The target is an ATP-dependent zinc protease from Pseudomonadota, or possibly one domain of it: MEKKRKRAAGWREWVSLPSIGVGSIKAKLDTGARTSALHAFNIETYWSNGELWARFFVHPYQENDAKEIACDARIEDIRIVSNPGGRRQRRLVIRTDIRLGDETWLIDLSLTDRDEMGFRLLIGRTAMHGNLIVDPDHSYLLGKRKRKKKKKKKKHKLKERKKAKKAKKIKMSKWSRKPTGFARLIT

The starting design is a 67-residue minibinder: MPSKEELKEFKEFVELFEEIREEFKEQAKKKGESEKEFKKFLRFFLKLFRRRFDNEELLKEFLKKMQ

Structure prediction before any mutation:
């Protein structure tokens, strides 16, 4: 099969990012953006085997931040962008797979610390090229929200989350979330 | 002959490279990383250079900085 037919997607879809452990996330199909973008938290860079990696967190559900996914990915590109205040900042780009419905393909995905009006993920033109057309009249044509399911990849991610969890534990106590698992009973 | 805008972009790219090189060197001291890993770092930045620039004089200048 030499030529694949493009699938019609709604203007928003539920997708997964399997290689970084994101099992379900709502995405906007954004024809105004060239490169796909993921809203990520606590973006850090580190070196491993002479390669530059990104470590970051994803909150895949907009209605609460109780679910947090620790992610690691090799950096494919670094761009310099100007913030609204004119300050320079690094924009990291990873290459990862995206799954929509029963198809999976590679995309470039920029990491940003800003959300886009209720979407953690924007699917840009480079990800759509050869794969999707957009039907602005519909939602969730190809991808449905996945219910809470047992996550097969969670065991592999637990080791890396131990390191991030120590730093996150301190950070979460500052966010006024009640640490009911905090070891002290108040009398 | 690079344009004024291309020279500005190149200057920013070199600043990025130098910042990240120092971060890499600092981490490499802590971990005892080898010359082979530093070569991978340099190849990564050469790839980034080729994505942004198509100018022989800028390439020569960047290669000089990489040494």
């Amino acid at each position: 099969m030499e030529k694949k037919r493009k699938r019609a997607a709604g203007w928003r879809e539920w997708v997964s990012l399997p290689s970084i452990g994101v099992g379900s996330i709502k995405a906007k199909l954004d024809t105004g953006a060239r490169t796909s973008a993921l809203h990520a938290f606590n973006i850090e860079t580190y070196w491993s085997n002479g390669e530059l990696w990104a470590r970051f967190f994803v909150h895949p559900y907009q209605e609460n931040d109780a679910k947090e996914i620790a992610c690691d990915a090799r950096i494919e590109d670094i761009r310099i962008v100007s913030n609204p205040g004119g300050r320079r900042q690094r924009r990291l780009v990873i290459r990862t797979d995206i799954r929509l419905g029963d198809e999976t393909w590679l995309i470039d995905l920029s990491l940003t610390d800003r959300d886009e009006m209720g979407f953690r993920l924007l699917i840009g033109r480079t990800a759509m090229h050869g794969n999707l057309i957009v039907d602005p009249d519909h939602s969730y044509l190809l991808g449905k929200r996945k219910r809470k399911k047992k996550k097969k990849k969670k065991k592999h991610k637990l080791k890396e989350r131990k390191k991030a969890k120590k730093a996150k534990k301190i950070k979460m106590s500052k966010w006024s979330r009640k640490p009911t698992g905090f070891a002290r009973l108040i009398t | 002959m690079p344009s004024k805008e291309e020279l500005k972009e190149f200057k920013e790219f070199v600043e990025l490279f130098e910042e990240i090189r120092e971060e890499f060197k600092e981490q490499a001291k802590k971990k005892g990383e080898s010359e082979k890993e530093f070569k991978k770092f340099l190849r990564f930045f050469l790839k980034l250079f080729r994505r942004r620039f198509d100018n022989e004089e800028l390439l020569k200048e960047f290669l000089k900085k990489m040494q």

The binder's first two helices lie against target strands that carry the greasy W47 and I78 alongside the charged E76, D77, R88 and R90. All structures and binding effects here are computed, and none has been tested experimentally.

What happens with E23M, R51F and R52L, when binder E23 forms a salt bridge with target R90, R51 with target E76 and D77, and R52 with target D77? The result is a large predicted loss. The candidate has no reliable placement, perhaps because hydrophobic side chains cannot replace those charge pairs.

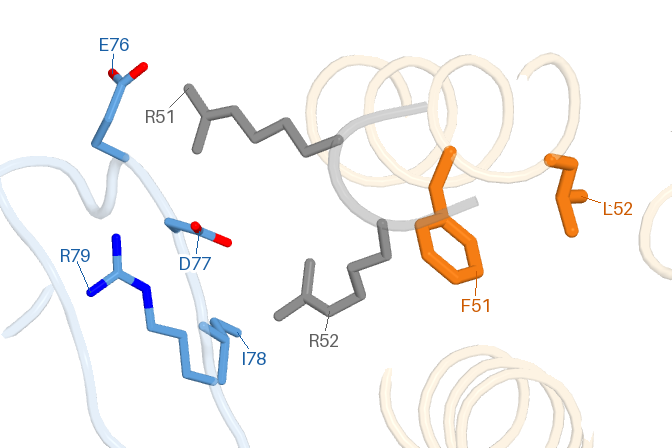
R51F and R52L near target E76, D77, I78 and R79, with old side chains gray, new ones orange and target residues blue. These views use one predicted model apiece and draw its polar contacts as dashes; the text counts only contacts that most of the models share.

How do E15N, E23K, L48Y and R51Q fare? Binder E15 pairs with target R88, E23 with R90 and R51 with E76 and D77, while L48 rests against target D77 and I78. The set is computed to be strongly unfavorable, and the binding position becomes uncertain. Stripping salt bridges from both helices may be responsible, though no edit can be singled out.

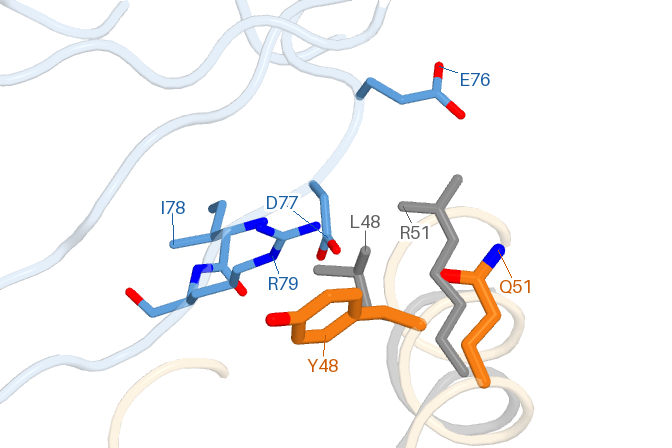
L48Y and R51Q beside target E76, D77, I78 and R79.

What about E23Q alone, which removes the charge paired with target R90? It brings a predicted gain and becomes the best design so far. The binder shifts, and its Q23 hydrogen-bonds to target T45. An amide can donate as well as accept hydrogen bonds, which may suit this strand better than a carboxylate does.

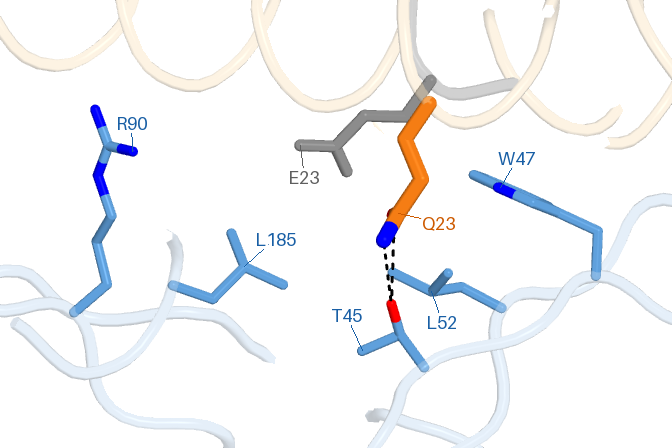
E23Q with target T45, W47, L52 and R90.

What do Q27R, E33D and R52Q do? Binder Q27 hydrogen-bonds to the backbone of target W47, loop residue E33 has no stable contact, and R52 pairs with target D77, bonds to the I78 backbone and touches R79. The candidate shows a predicted loss. In a shifted pose, binder R27 and D33 find no lasting partner, Q52 keeps only the backbone bond, and L16 leaves target I78. These lost contacts probably outweigh the new salt bridges from binder E5 and E9 to target R88.

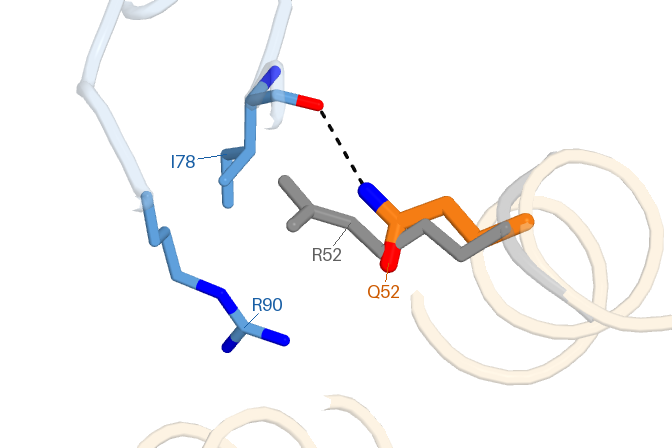
R52Q with target I78 and R90.

How does the design respond to Q23S, K31N, E33A and R52N? Binder Q23 bonds to target T45, K31 grazes target W47, E33 is free, and R52 holds target D77, I78 and R79. A large loss is predicted, with no dependable pose. Serine may be too short to reach T45, but the other edits cloud that reading.

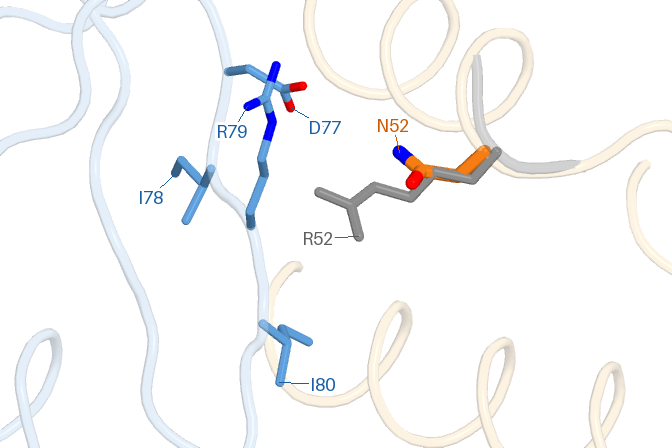
R52N near target D77, I78, R79 and I80.

What comes of E9K, E37D, R51H and R52N? Binder E9 has no regular partner, E37 lies against target N49 and G50, and the two arginines engage target E76 through R79. This candidate is computed to be strongly favorable and becomes the best design so far. The pose shifts: binder H51 hydrogen-bonds to target D77 and lies against R79, while N52 bonds to the target backbone at I78 and I80. Binder K9 and F13 now touch target I80, D37 stays on G50, and E12 swaps its salt bridge from R88 to R90. Shorter polar groups may let the helix settle against the strand, although the credit belongs to the set, and R52N also appeared in the previous candidate.

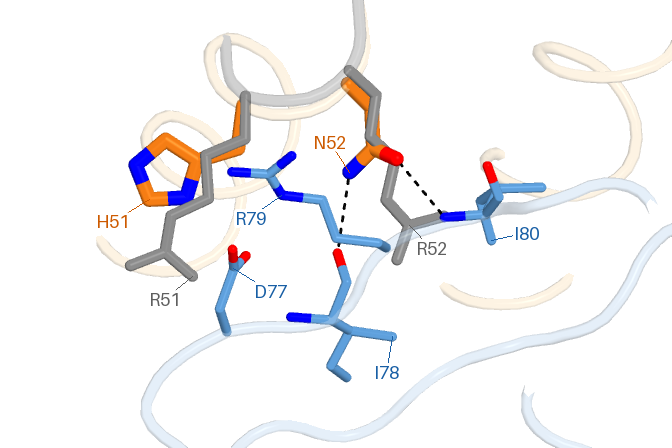
R52N and R51H with target D77, I78, R79 and I80.

What is the effect of I20W, Q23Y and H51E, where binder I20 touches target W47 and L52, Q23 meets target T45 and W47, and H51 meets target D77 and R79? The predicted loss is large. The binder docks differently, with W20 against target I78, I80 and R90 through L92, Y23 on R90, and E51 disengaged. The rings may be too bulky for the earlier fit, and target D77 may repel the glutamate.

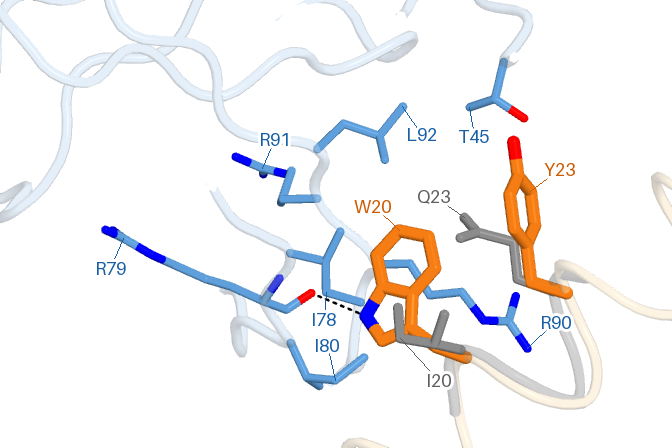
I20W and Q23Y with target T45, I78, R79, I80 and R90 through L92.

Does K9G matter, given that binder K9 leans on target I80? Predicted binding is essentially unchanged, and the lysine stays. Glycine only brushes target I80 and R88, while binder E12 adds contact with R90. The lysine's own contact therefore seems to contribute little.

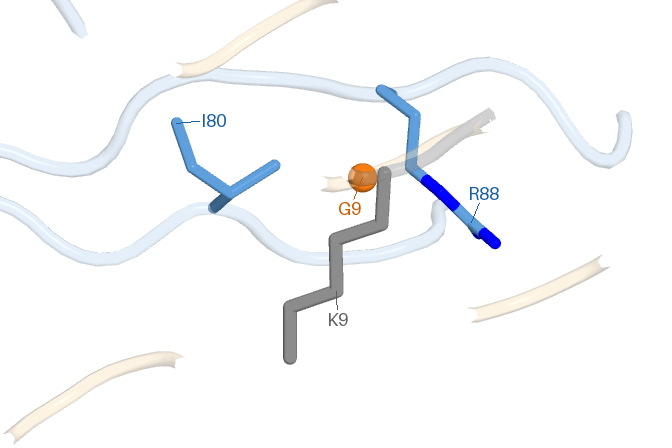
K9G beside target I80 and R88.

Where do K8D, K47L and N52D lead? Binder K8 touches target R88, K47 holds target E76 by both charge and backbone, and N52 bonds to the target backbone at I78 and I80. They lead to a large predicted loss and no trustworthy placement. Leucine cannot pair with E76, and aspartate lacks asparagine's hydrogen-bond donor, so either could contribute.

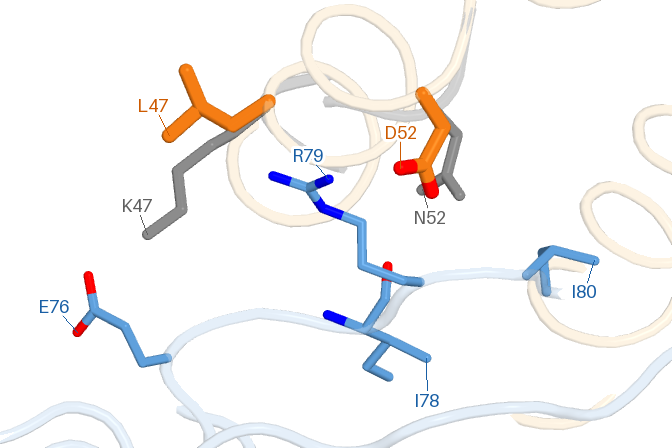
N52D and K47L near target E76, I78, R79 and I80.

Is anything changed by H51Q, which replaces the ring that bonds to target D77 and lies against R79? The edit is computed to be unfavorable. Binder Q51 still touches D77 but makes no hydrogen bond, and both it and N52 lose contact with R79. Histidine's compact ring seems to serve both target residues in a way the flexible amide does not.

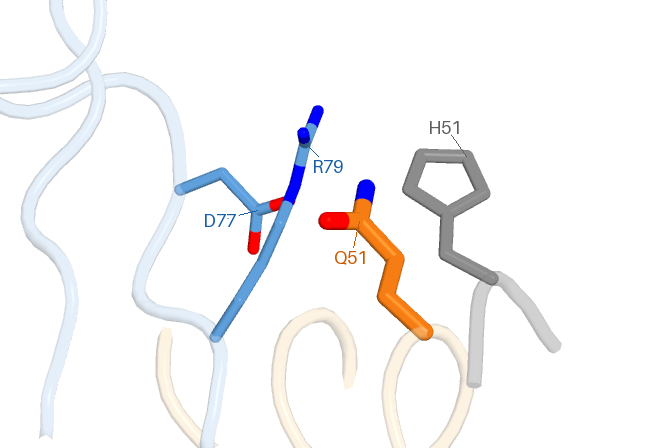
H51Q with target D77 and R79.

How do L16N, Q23S, D37N and K47H work out? Binder L16 sits on target I78, R90 and W175, Q23 on T45 and W47, D37 on G50, and K47 on E76. A large predicted loss follows, and the pose cannot be assigned with confidence. A polar residue facing I78 is one plausible cause, and the shorter side chains at binder 23 and 47 are others.

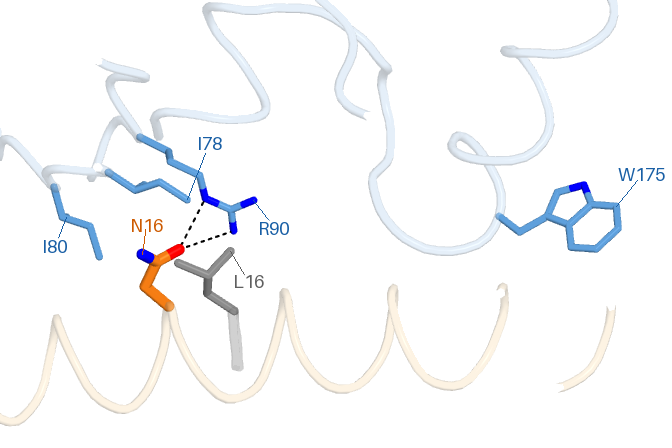
L16N with target I78, I80, R90 and W175.

What about E12A, F24Y, D37E and F44K? Binder E12 touches target I80 and R88 and pairs with R90 and K178, while F24, D37 and F44 touch target W47, G50 and L52, respectively. The prediction hardly moves, so none is kept. In a shifted pose, binder A12 meets target Q89, Y24 stays on W47, E37 hydrogen-bonds to W47, and K44 lies along W47 and L52 and bonds to the I75 backbone. These contacts may offset the loss of binder E12's salt bridges and Q23's bond to the target T45 side chain.

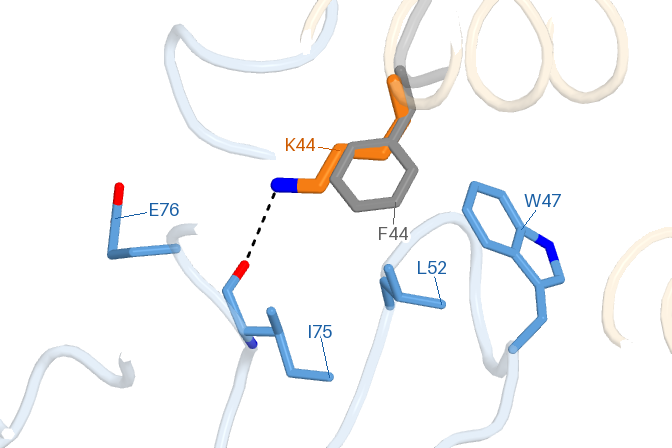
F44K with target W47, L52, I75 and E76.

Does E15D make a difference, with binder E15 only skimming target R90? It is computed to be neutral and is not carried forward. The aspartate skims R90 too, suggesting that this position lies at the margin of the interface.

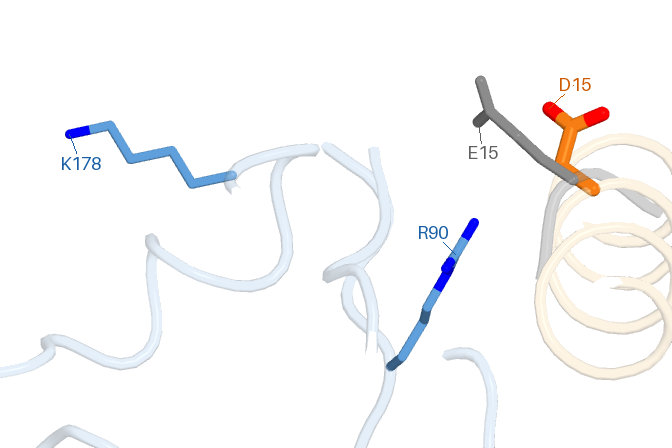
E15D near target R90 and K178.

What follows from K8E, I20L and E22A, when binder K8 touches target R88, I20 touches target W47 and L52, and E22 has no steady partner? The candidate earns a predicted gain and becomes the best design so far. Binder E8 forms a salt bridge with target R88. Binder L20 fits against target L52 and I170, and its backbone hydrogen-bonds to W47, while A22 stays out of contact. Binder Q23 also gains a bond to target W47, and F45 now touches it. Matched charges at R88 and a snugger fit around W47 could both help.

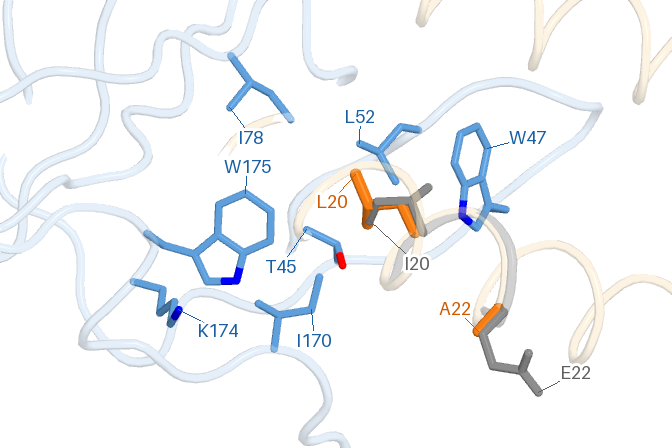
I20L and E22A with target T45, W47, L52, I78 and I170.

How do L16W, F24W and L48F compare, where binder L16 covers target I78 and R90, F24 covers W47, and L48 covers D77 and I78? Together they are computed to be unfavorable. The pose shifts, with binder W16 spreading over target I78, I80 and R90 through L92, while W24 and F48 keep the old partners. Binder D37 loses target N49 and F44 loses I75, so the extra bulk may disturb the fit elsewhere.

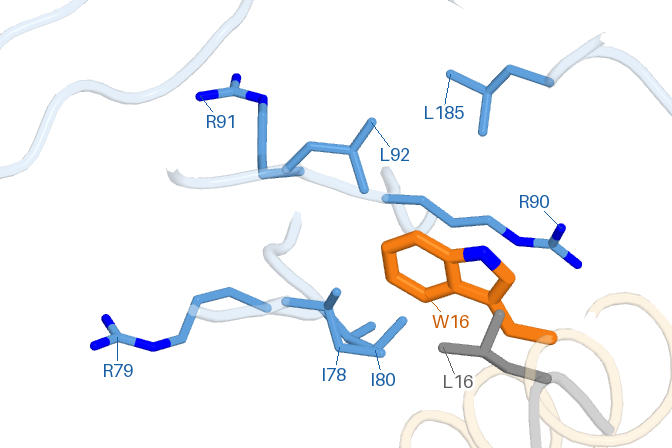
L16W with target I78, R79, I80 and R90 through L92.

The best design overall carries K8E, E9K, I20L, E22A, E23Q, E37D, R51H and R52N, and shows a large predicted gain over the start, with a confidently modelled interface: MPSKEELEKFKEFVELFEELRAQFKEQAKKKGESEKDFKKFLRFFLKLFRHNFDNEELLKEFLKKMQ

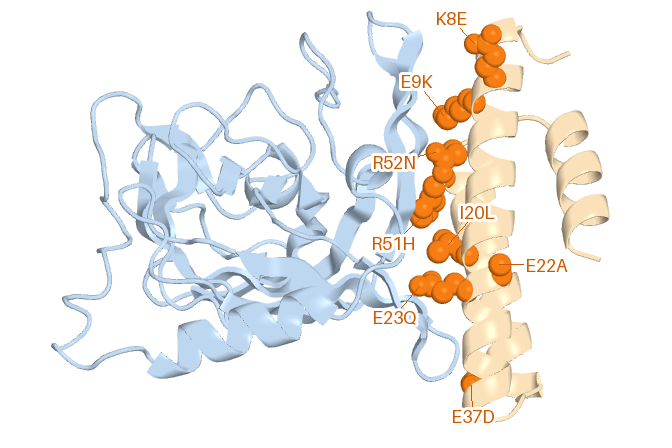
The final complex, with the target pale blue, the binder pale orange and side chains that differ from the start as orange spheres.

The predictions favor a hydrophobic center of moderate bulk: leucines at binder 16 and 48 on target I78, leucine at 20 by target L52, and phenylalanines at 24, 41 and 45 around target W47. They favor neutral hydrogen-bonding groups along the target strands, with binder Q23 and Q27 facing T45 and W47, and binder H51 and N52 facing D77 through I80. The single edits at 23 and 51 give the clearest evidence.

Around that center, the favored design matches charges, with binder E8 at target R88, E12 and E19 at R90, and K47 at E76. Binder positions 9 and 15 appear tolerant. The predictions argue against glutamine in place of histidine at 51 and, on the weaker evidence of combined edits, against tryptophan at 16 or 20, a polar residue at 16, serine at 23, losing the lysine at 47, and greasy or acidic side chains at 51 and 52.